# Shaping a minibinder against a DUF1853 protein

A tyrosine, the only aromatic residue in the binding site, sits on a helix between arginines and near a stretch of loop. It belongs to the target, a DUF1853 domain-containing protein from Synechococcus elongatus. The binder is a helical protein of 63 residues. All structures and binding effects here are computed, not measured, and may be mistaken.

Target sequence: MSSSASLIWPRELADVLWLLQSPAIIRRDRYPLVGDARLYLAGRQLRAQWQDQDRDRLAAEAAAWVAAQPRTYKLGIRAEALLVWALRQLPRFRLLAHQLQLRDGSTCLGELDFLIEDRALGRYEHWELALKFFGWSGEQWIGPDSKDQLTQKLERMQGRQLSLSQTPAFQQWLQQHHPAATAGPWQRRLLSRGFAFIPWGMPFPNSQQEVSLQAQQGWLVHRDRLPPTTVFPFVHGWVSLPRELWMSRYVHDRDRHGCLAAAASLQELEAIAPQDAAQLVVGLGVGGVEVTRGFLVHSHWPLVAI

Starting binder: DLVEDIFFNMPEEEIRMLKKSDLKEYLRDILRNKFGDGFSEELVEKVFKEFLEIAKENGIEIK

The two are predicted to dock like this:
């Protein structure tokens, strides 16, 4: 079965499988997306390949690759590095470049996340990773710290990052390094991953917004208005997640060394959690495995705190 | 409308590449993640059948 409900992967491998097999969070009718089906199949292929191998060795290889890349303390850069490591194992995809610094003479125009040939579709694609964790305000999707609006972020990515592969500098780079790819065809896509957070007790918003109903979901609560413990009857402990653990499902025995000690209640966790940033928290069930996740946001969210 | 959202969020060129077994596993994973304790194999079968009907209405036969 593909859900891994009975199998616990090392964290690096679990994150790769999450990146490939989780659904896009944004709607395809709103933005040009990398399709979910081909990535889901890619994840199934890797899972099958890995089950006959030493998983700790594979995880160590992934970790070593990530550690060799600059700035991987940033979650998005870590996710990009993990995807590069994964894509190299998949015959369907040929990676032409990753984290390409595109220059026009001495001027840096920007960085392109992935340049890929999809051999099954017979084309080249430029991918930009949109790894997003956003909450519904009642009228728009807002970052957990109130600073970012999802639509604005996505439009900047489409208008700036994706446009880098439509420049003369890109064509010159391509002719020099991959001349066979200059004829294309080329497409430009957002790779959409993340979680949508819905205020406790609210339904998923219907229309007039950019997040897909299929998106993985968590809840969102103001830290001065926590729900009572009885709302979570199967939760036996709570952990606040450092950012590098936001992707795949939390497993306490695997992941606890990066975290503060588990709290017995959400109220206890809130009391000790840092006050200067929203906290992504998970409730632990049987075996210390995450059964729920949510954001604790400041009391005035979605407004900017003063 | 969940099944419609799933279908229309997949490019037709990728749907045409799916086998029924892969599609069913994909749908199972989505449903398990969304419904948790409300998840059932009966729901998977219902959603799978509904997806196939939408695909047929759009000129796609999934093998």

Each round mutates the best design so far and is compared with it.

## Round 1: p.Asp5Glu

Introducing p.Asp5Glu keeps predicted affinity about the same. In the binder's first helix, Asp5 rests against target Leu213. The longer glutamate adds contact with target Ser212 and a hydrogen bond to the Leu213 backbone, without evident benefit. Asp5 stays.

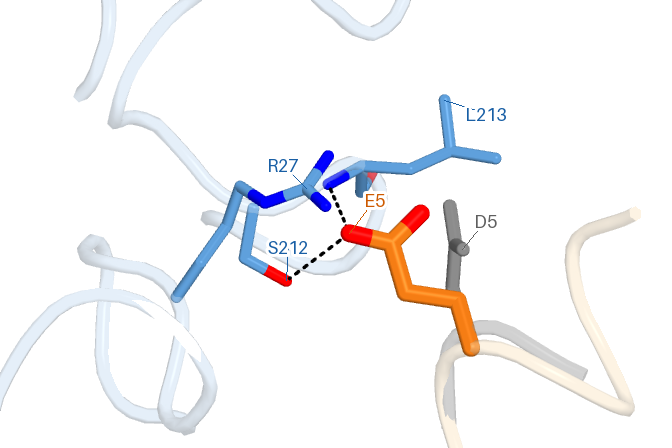
The p.Asp5Glu site near target Ser212 and Leu213, with the old side chain gray, the new one orange and target residues blue. Here and below, any dashes link polar atoms that lie close in one sampled model; a bond that most other predictions lack is treated as absent in the text.

## Round 2: p.Asn9Gln

For p.Asn9Gln, predicted binding improves. This first-helix amide hydrogen-bonds to the backbone of target Ile26 and Arg28. Glutamine keeps those bonds and also packs against target Arg27 and Arg28, so its extra methylene probably fits the loop better. The mutation is carried forward.

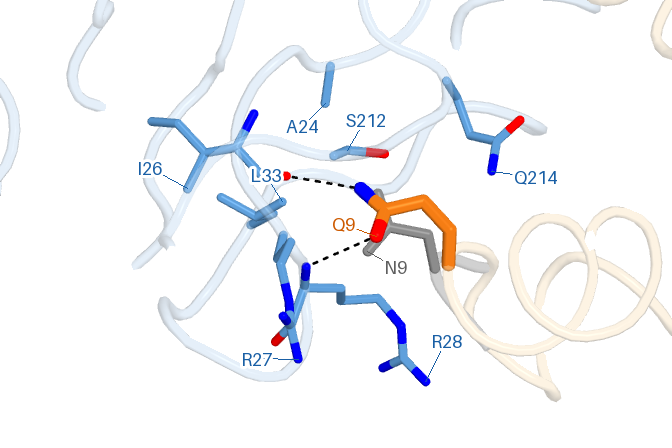
The p.Asn9Gln site beside target Ile26, Arg27 and Arg28.

## Round 3: p.Leu18Gln

Looking at p.Leu18Gln, the predicted verdict is strongly unfavorable. From a binder loop, Leu18 covers target Ala37 and Leu41. Glutamine only grazes Ala37 and Arg38, suggesting that a polar amide serves this hydrophobic patch poorly. Leu18 stays.

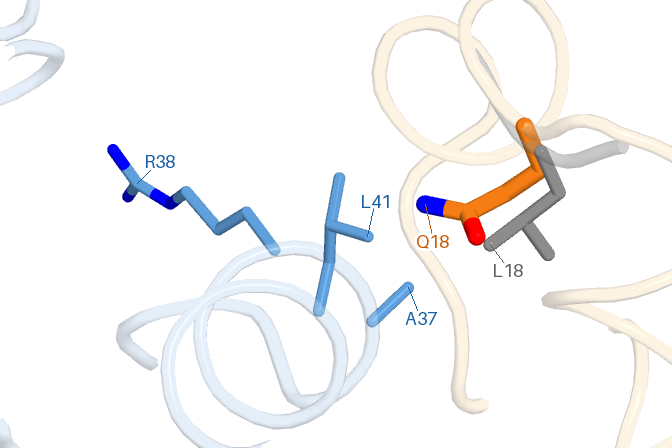
The p.Leu18Gln site with target Ala37, Arg38 and Leu41.

## Round 4: p.Pro11Leu, p.Asn33Ala, p.Asp37Lys

With p.Pro11Leu, p.Asn33Ala and p.Asp37Lys, predicted binding goes down. Leu11, in a loop, meets target Arg28 and Gly35 as proline does. Ala33, in the third helix, trades a light touch on target Gln216 for Met1, while Lys37 finds no steady partner. Binder Glu13 also slips off target Leu121. No single cause stands out, and the set is dropped.

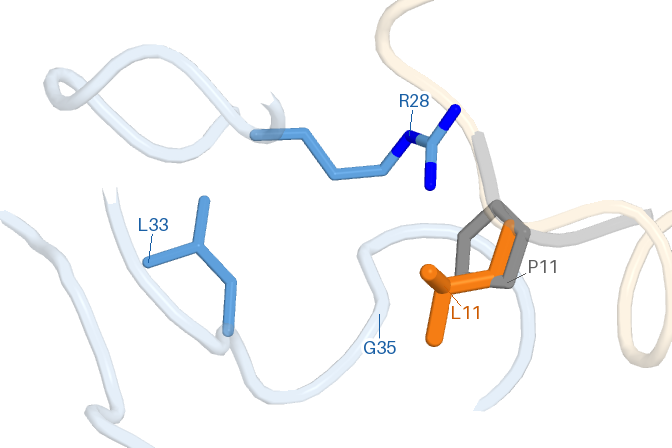
The p.Pro11Leu site with target Arg28, Leu33 and Gly35.

## Round 5: p.Glu14Asp, p.Asp22Ser, p.Glu25Gln

In silico, p.Glu14Asp, p.Asp22Ser and p.Glu25Gln look like a downgrade. In the second helix, the shorter Asp14 still hydrogen-bonds to target backbone but loses the salt bridge to Arg38. In the third, Ser22 gives up the bridge to target Arg44, and Gln25 stops packing against that arginine. Weaker charge pairing is a plausible cause, and none is kept.

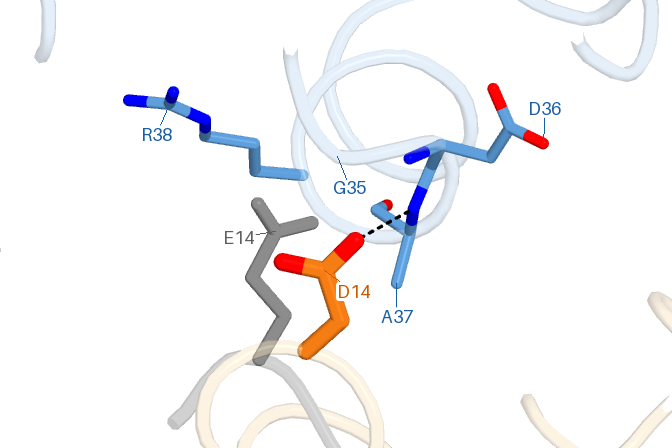
The p.Glu14Asp site along target Gly35 to Arg38.

## Round 6: p.Asp5Lys, p.Glu14Arg, p.Asp22Glu

Introducing p.Asp5Lys, p.Glu14Arg and p.Asp22Glu sharply lowers predicted affinity. No reliable pose emerges, so new contacts cannot be read. Arg14 would put positive charge where glutamate pairs with target Arg38, a likely penalty, though the other mutations may contribute. All are discarded.

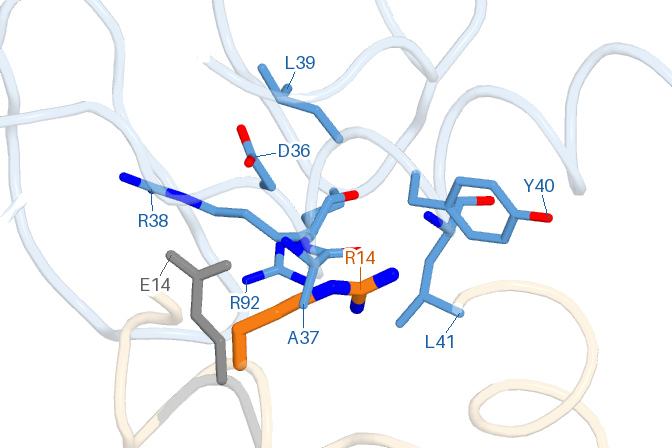
The p.Glu14Arg variant laid onto the earlier design's pose, near target Ala37, Arg38 and Leu41.

## Round 7: p.Phe8Asp, p.Pro11Glu

For p.Phe8Asp with p.Pro11Glu, predicted binding weakens. Asp8 loses the backbone hydrogen bond that Phe8 makes with target Arg28. Glu11 gains salt bridges to target Arg38, Arg123 and Arg189, but lies near the target's like-charged Glu125. The new bridges apparently fail to offset the costs, and neither mutation is kept.

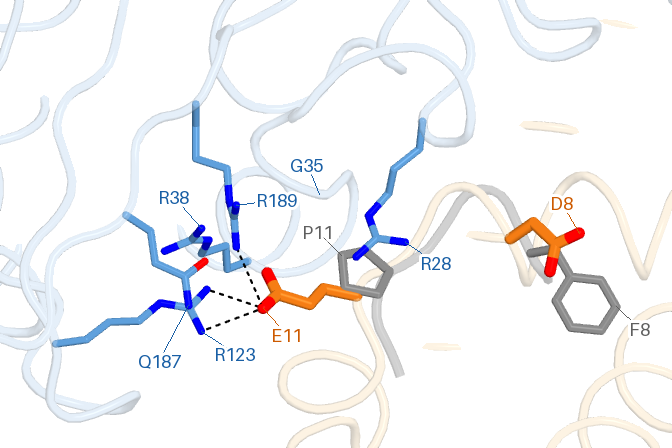
The p.Phe8Asp and p.Pro11Glu sites with target Arg28, Arg38, Arg123 and Arg189.

## Round 8: p.Met17Glu, p.Tyr26Phe

Looking at p.Met17Glu with p.Tyr26Phe, the predicted verdict is favorable. Met17, in the second helix, lies against target Arg92, Ala120 and Leu121; glutamate exchanges that packing for a salt bridge to Arg92. Phe26, in the third helix, meets target Asp36 and Tyr40 as tyrosine does. The bridge is the more visible change, but credit belongs to the pair, and both are carried forward.

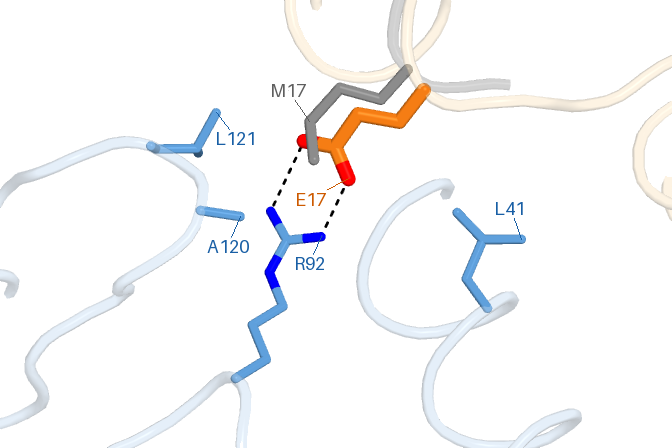
The p.Met17Glu site with target Arg92, Ala120 and Leu121.

## Round 9: p.Glu12His, p.Phe48Lys

With p.Glu12His and p.Phe48Lys, predicted binding stays put. These positions, in the second and fourth helices, make no lasting target contact before or after, which probably explains the tolerance. Neither mutation is adopted.

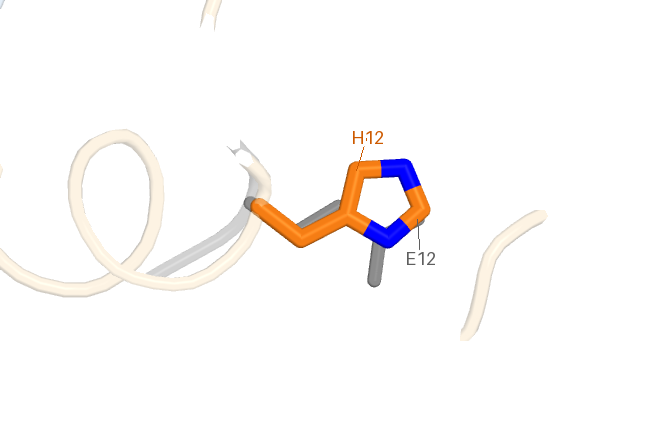
The p.Glu12His site, with no target residue close enough to be drawn.

## Round 10: p.Asn33Lys

In silico, p.Asn33Lys looks like a major downgrade. Asn33 now packs against target Gln216, whereas lysine only brushes Gln21, Pro23 and Gln216. A long, charged side chain may fit poorly here, though so small a contact change hardly explains the size of the loss. Asn33 stays.

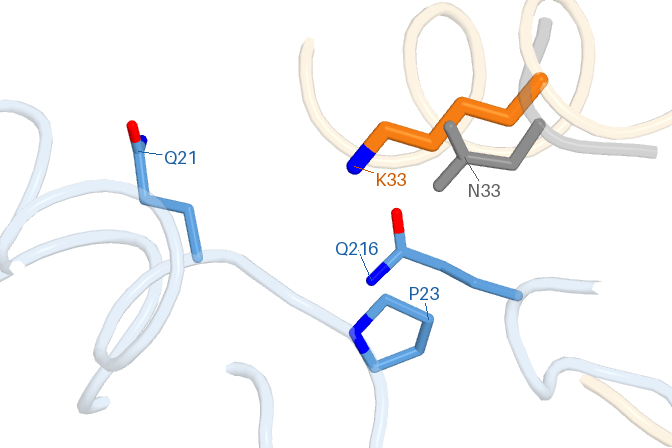
The p.Asn33Lys site with target Gln21, Pro23 and Gln216.

## Round 11: p.Met10Ala, p.Pro11Gln

Introducing p.Met10Ala and p.Pro11Gln greatly lowers predicted affinity. Gln11 keeps proline's contacts and adds a hydrogen bond to the backbone of target Leu33. Ala10, however, scarcely reaches target Ala37, and binder Leu18 loses target Leu41. The altered loop may seat the hydrophobic patch less well. Both mutations are dropped.

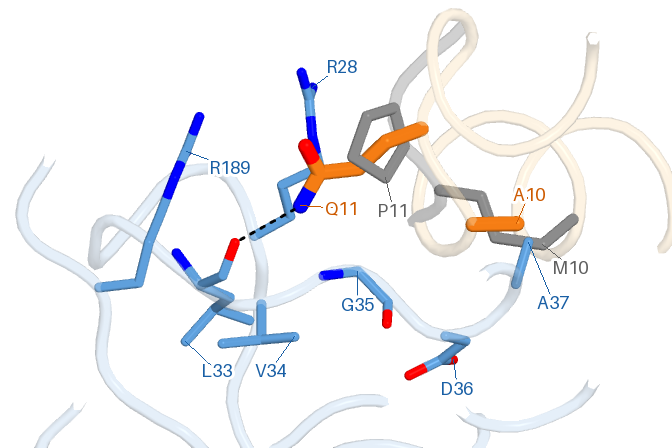
The p.Met10Ala and p.Pro11Gln sites with target Arg28, Leu33, Gly35 and Ala37.

## Round 12: p.Pro11Tyr

For p.Pro11Tyr, predicted binding is essentially unchanged. Tyrosine retains target Arg28 and Gly35 and reaches further, hydrogen-bonding to Arg189 and the Leu33 backbone. Meanwhile binder Glu14 loses its bond to target Gly35, and binder Asn33 leaves target Gln216, so gains and losses may cancel. Pro11 stays.

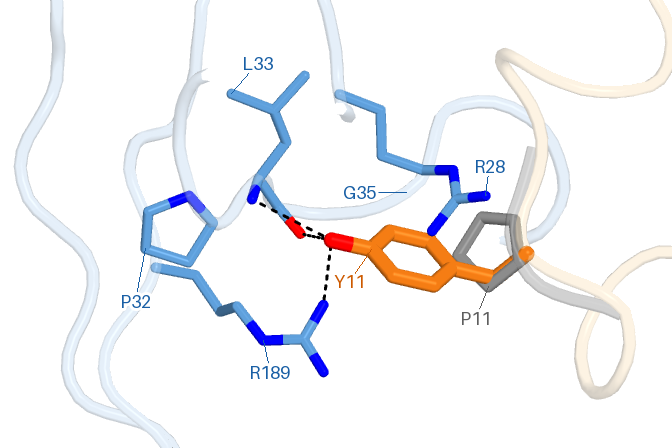
The p.Pro11Tyr site with target Arg28, Leu33, Gly35 and Arg189.

## Round 13: p.Glu13Lys, p.Glu17Met, p.Glu25Met

Looking at p.Glu13Lys, p.Glu17Met and p.Glu25Met, the predicted verdict is strongly unfavorable. Lys13 and Met17 both touch target Leu121 but forfeit the salt bridges to Arg123 and Arg92, respectively. Met25 still packs against target Arg44. Packing seems a poor substitute for acids on this arginine-rich surface, and the glutamates stay.

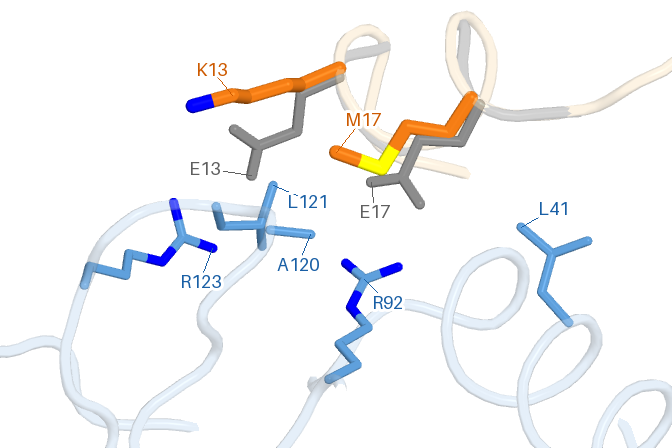
The p.Glu13Lys and p.Glu17Met sites with target Arg92, Leu121 and Arg123.

## Round 14: p.Glu14Asp, p.Leu18Tyr

With p.Glu14Asp and p.Leu18Tyr, predicted binding holds level. Asp14 again lacks the bridge to target Arg38, while Tyr18 covers target Ala37 and Leu41 as leucine does. Either the bridge is dispensable or the ring compensates; this pairing cannot tell us which. Neither is adopted.

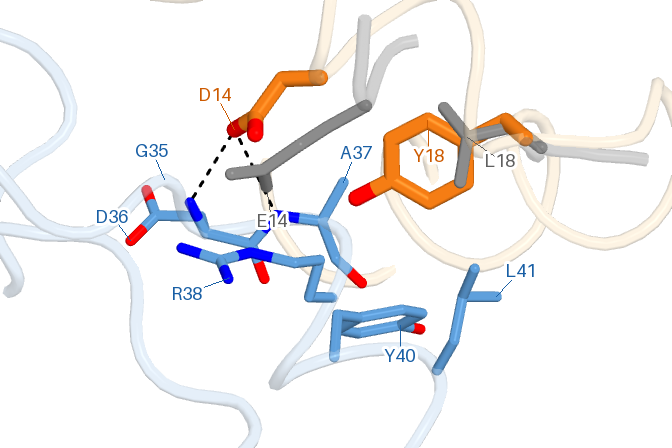
The p.Glu14Asp and p.Leu18Tyr sites with target Ala37, Arg38 and Leu41.

## Round 15: p.Ile6Val, p.Glu13Arg, p.Glu25Asp

In silico, p.Ile6Val, p.Glu13Arg and p.Glu25Asp look like a downgrade. Val6 preserves the contact with target Gln214, and Asp25 gains a salt bridge to target Arg44. Arg13, however, replaces attraction to target Arg123 with like charge. That repulsion is the likeliest cause, consistent with round 13. The set is dropped.

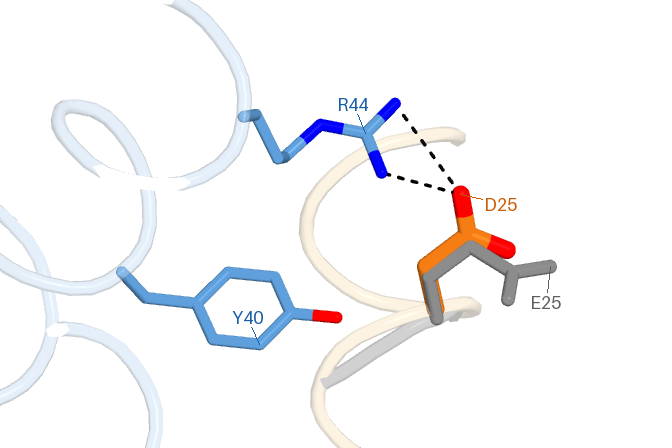
The p.Glu25Asp site with target Tyr40 and Arg44.

## Round 16: p.Met10Leu, p.Pro11Tyr, p.Leu18Phe

Introducing p.Met10Leu, p.Pro11Tyr and p.Leu18Phe raises predicted affinity. Leu10 touches target Ala37 more lightly than methionine, Tyr11 again bonds to target Arg189 and the Leu33 backbone, and Phe18 covers target Ala37 and Leu41. Since Tyr11 alone is neutral, the gain presumably needs one or both companions, perhaps through a broad nonpolar ring at position 18. All three are carried forward.

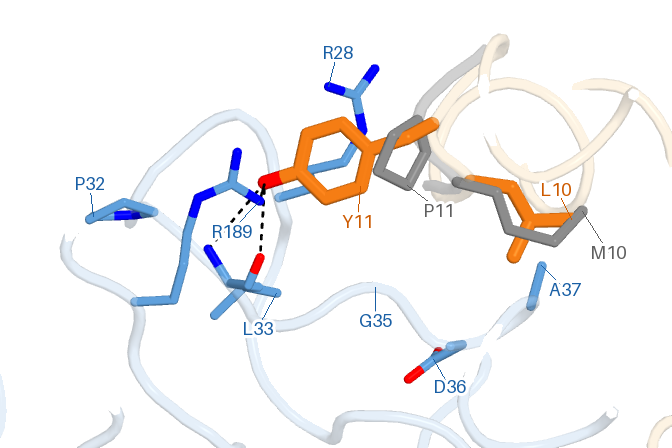
The p.Met10Leu and p.Pro11Tyr sites with target Arg28, Leu33, Ala37 and Arg189.

## Round 17: p.Ser21Asp

For p.Ser21Asp, predicted binding weakens greatly. Both residues, in the third helix, only skim target Arg44, so local contacts do not explain the loss. The pose shifts: binder Asp5 moves from target Leu213 to Arg28, binder Phe8 loses its bond to Arg28, and binder Gln9 loses its bond to target Ile26. Ser21 stays.

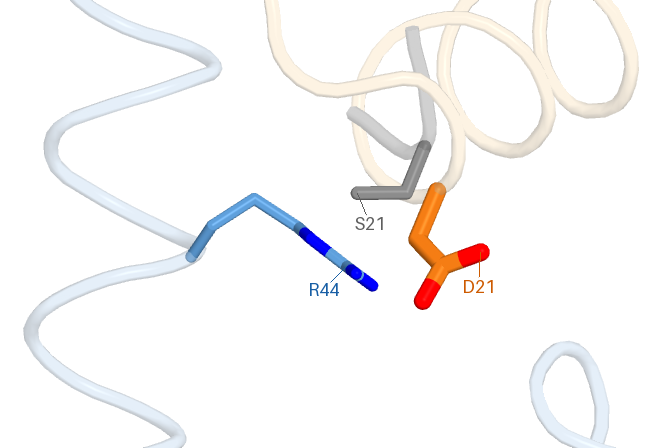
The p.Ser21Asp site beside target Arg44.

## The resulting design

The best design comes from round 16 and carries p.Asn9Gln, p.Met10Leu, p.Pro11Tyr, p.Met17Glu, p.Leu18Phe and p.Tyr26Phe. It is predicted to bind far better than the start, with a confidently modelled interface.

Final binder: DLVEDIFFQLYEEEIREFKKSDLKEFLRDILRNKFGDGFSEELVEKVFKEFLEIAKENGIEIK

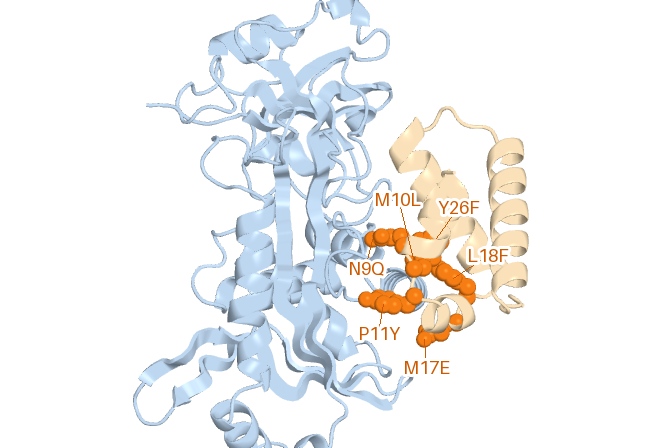
The whole final complex, with the target pale blue, the binder pale orange and side chains that differ from the start as orange spheres.

## What this target wants

The predictions favor acids at binder positions 13, 14, 17 and 22, facing target Arg123, Arg38, Arg92 and Arg44, respectively, although none is tested alone. They favor a large hydrophobic side chain at 18 over target Ala37 and Leu41, and glutamine at 9 against the target loop from Ile26 to Arg28. Tyrosine at 11 belongs to an improved design only alongside Leu10 and Phe18. Binder Glu25, Phe26 and Asp29 surround the target's Tyr40 in the final model.

The predictions disfavor glutamine at 18, lysine at 33 and aspartate at 21, as well as combinations that put positive charge at 13 or 14 or alanine at 10. Even on this arginine-rich surface, extra acids and extra contacts do not guarantee better predicted binding.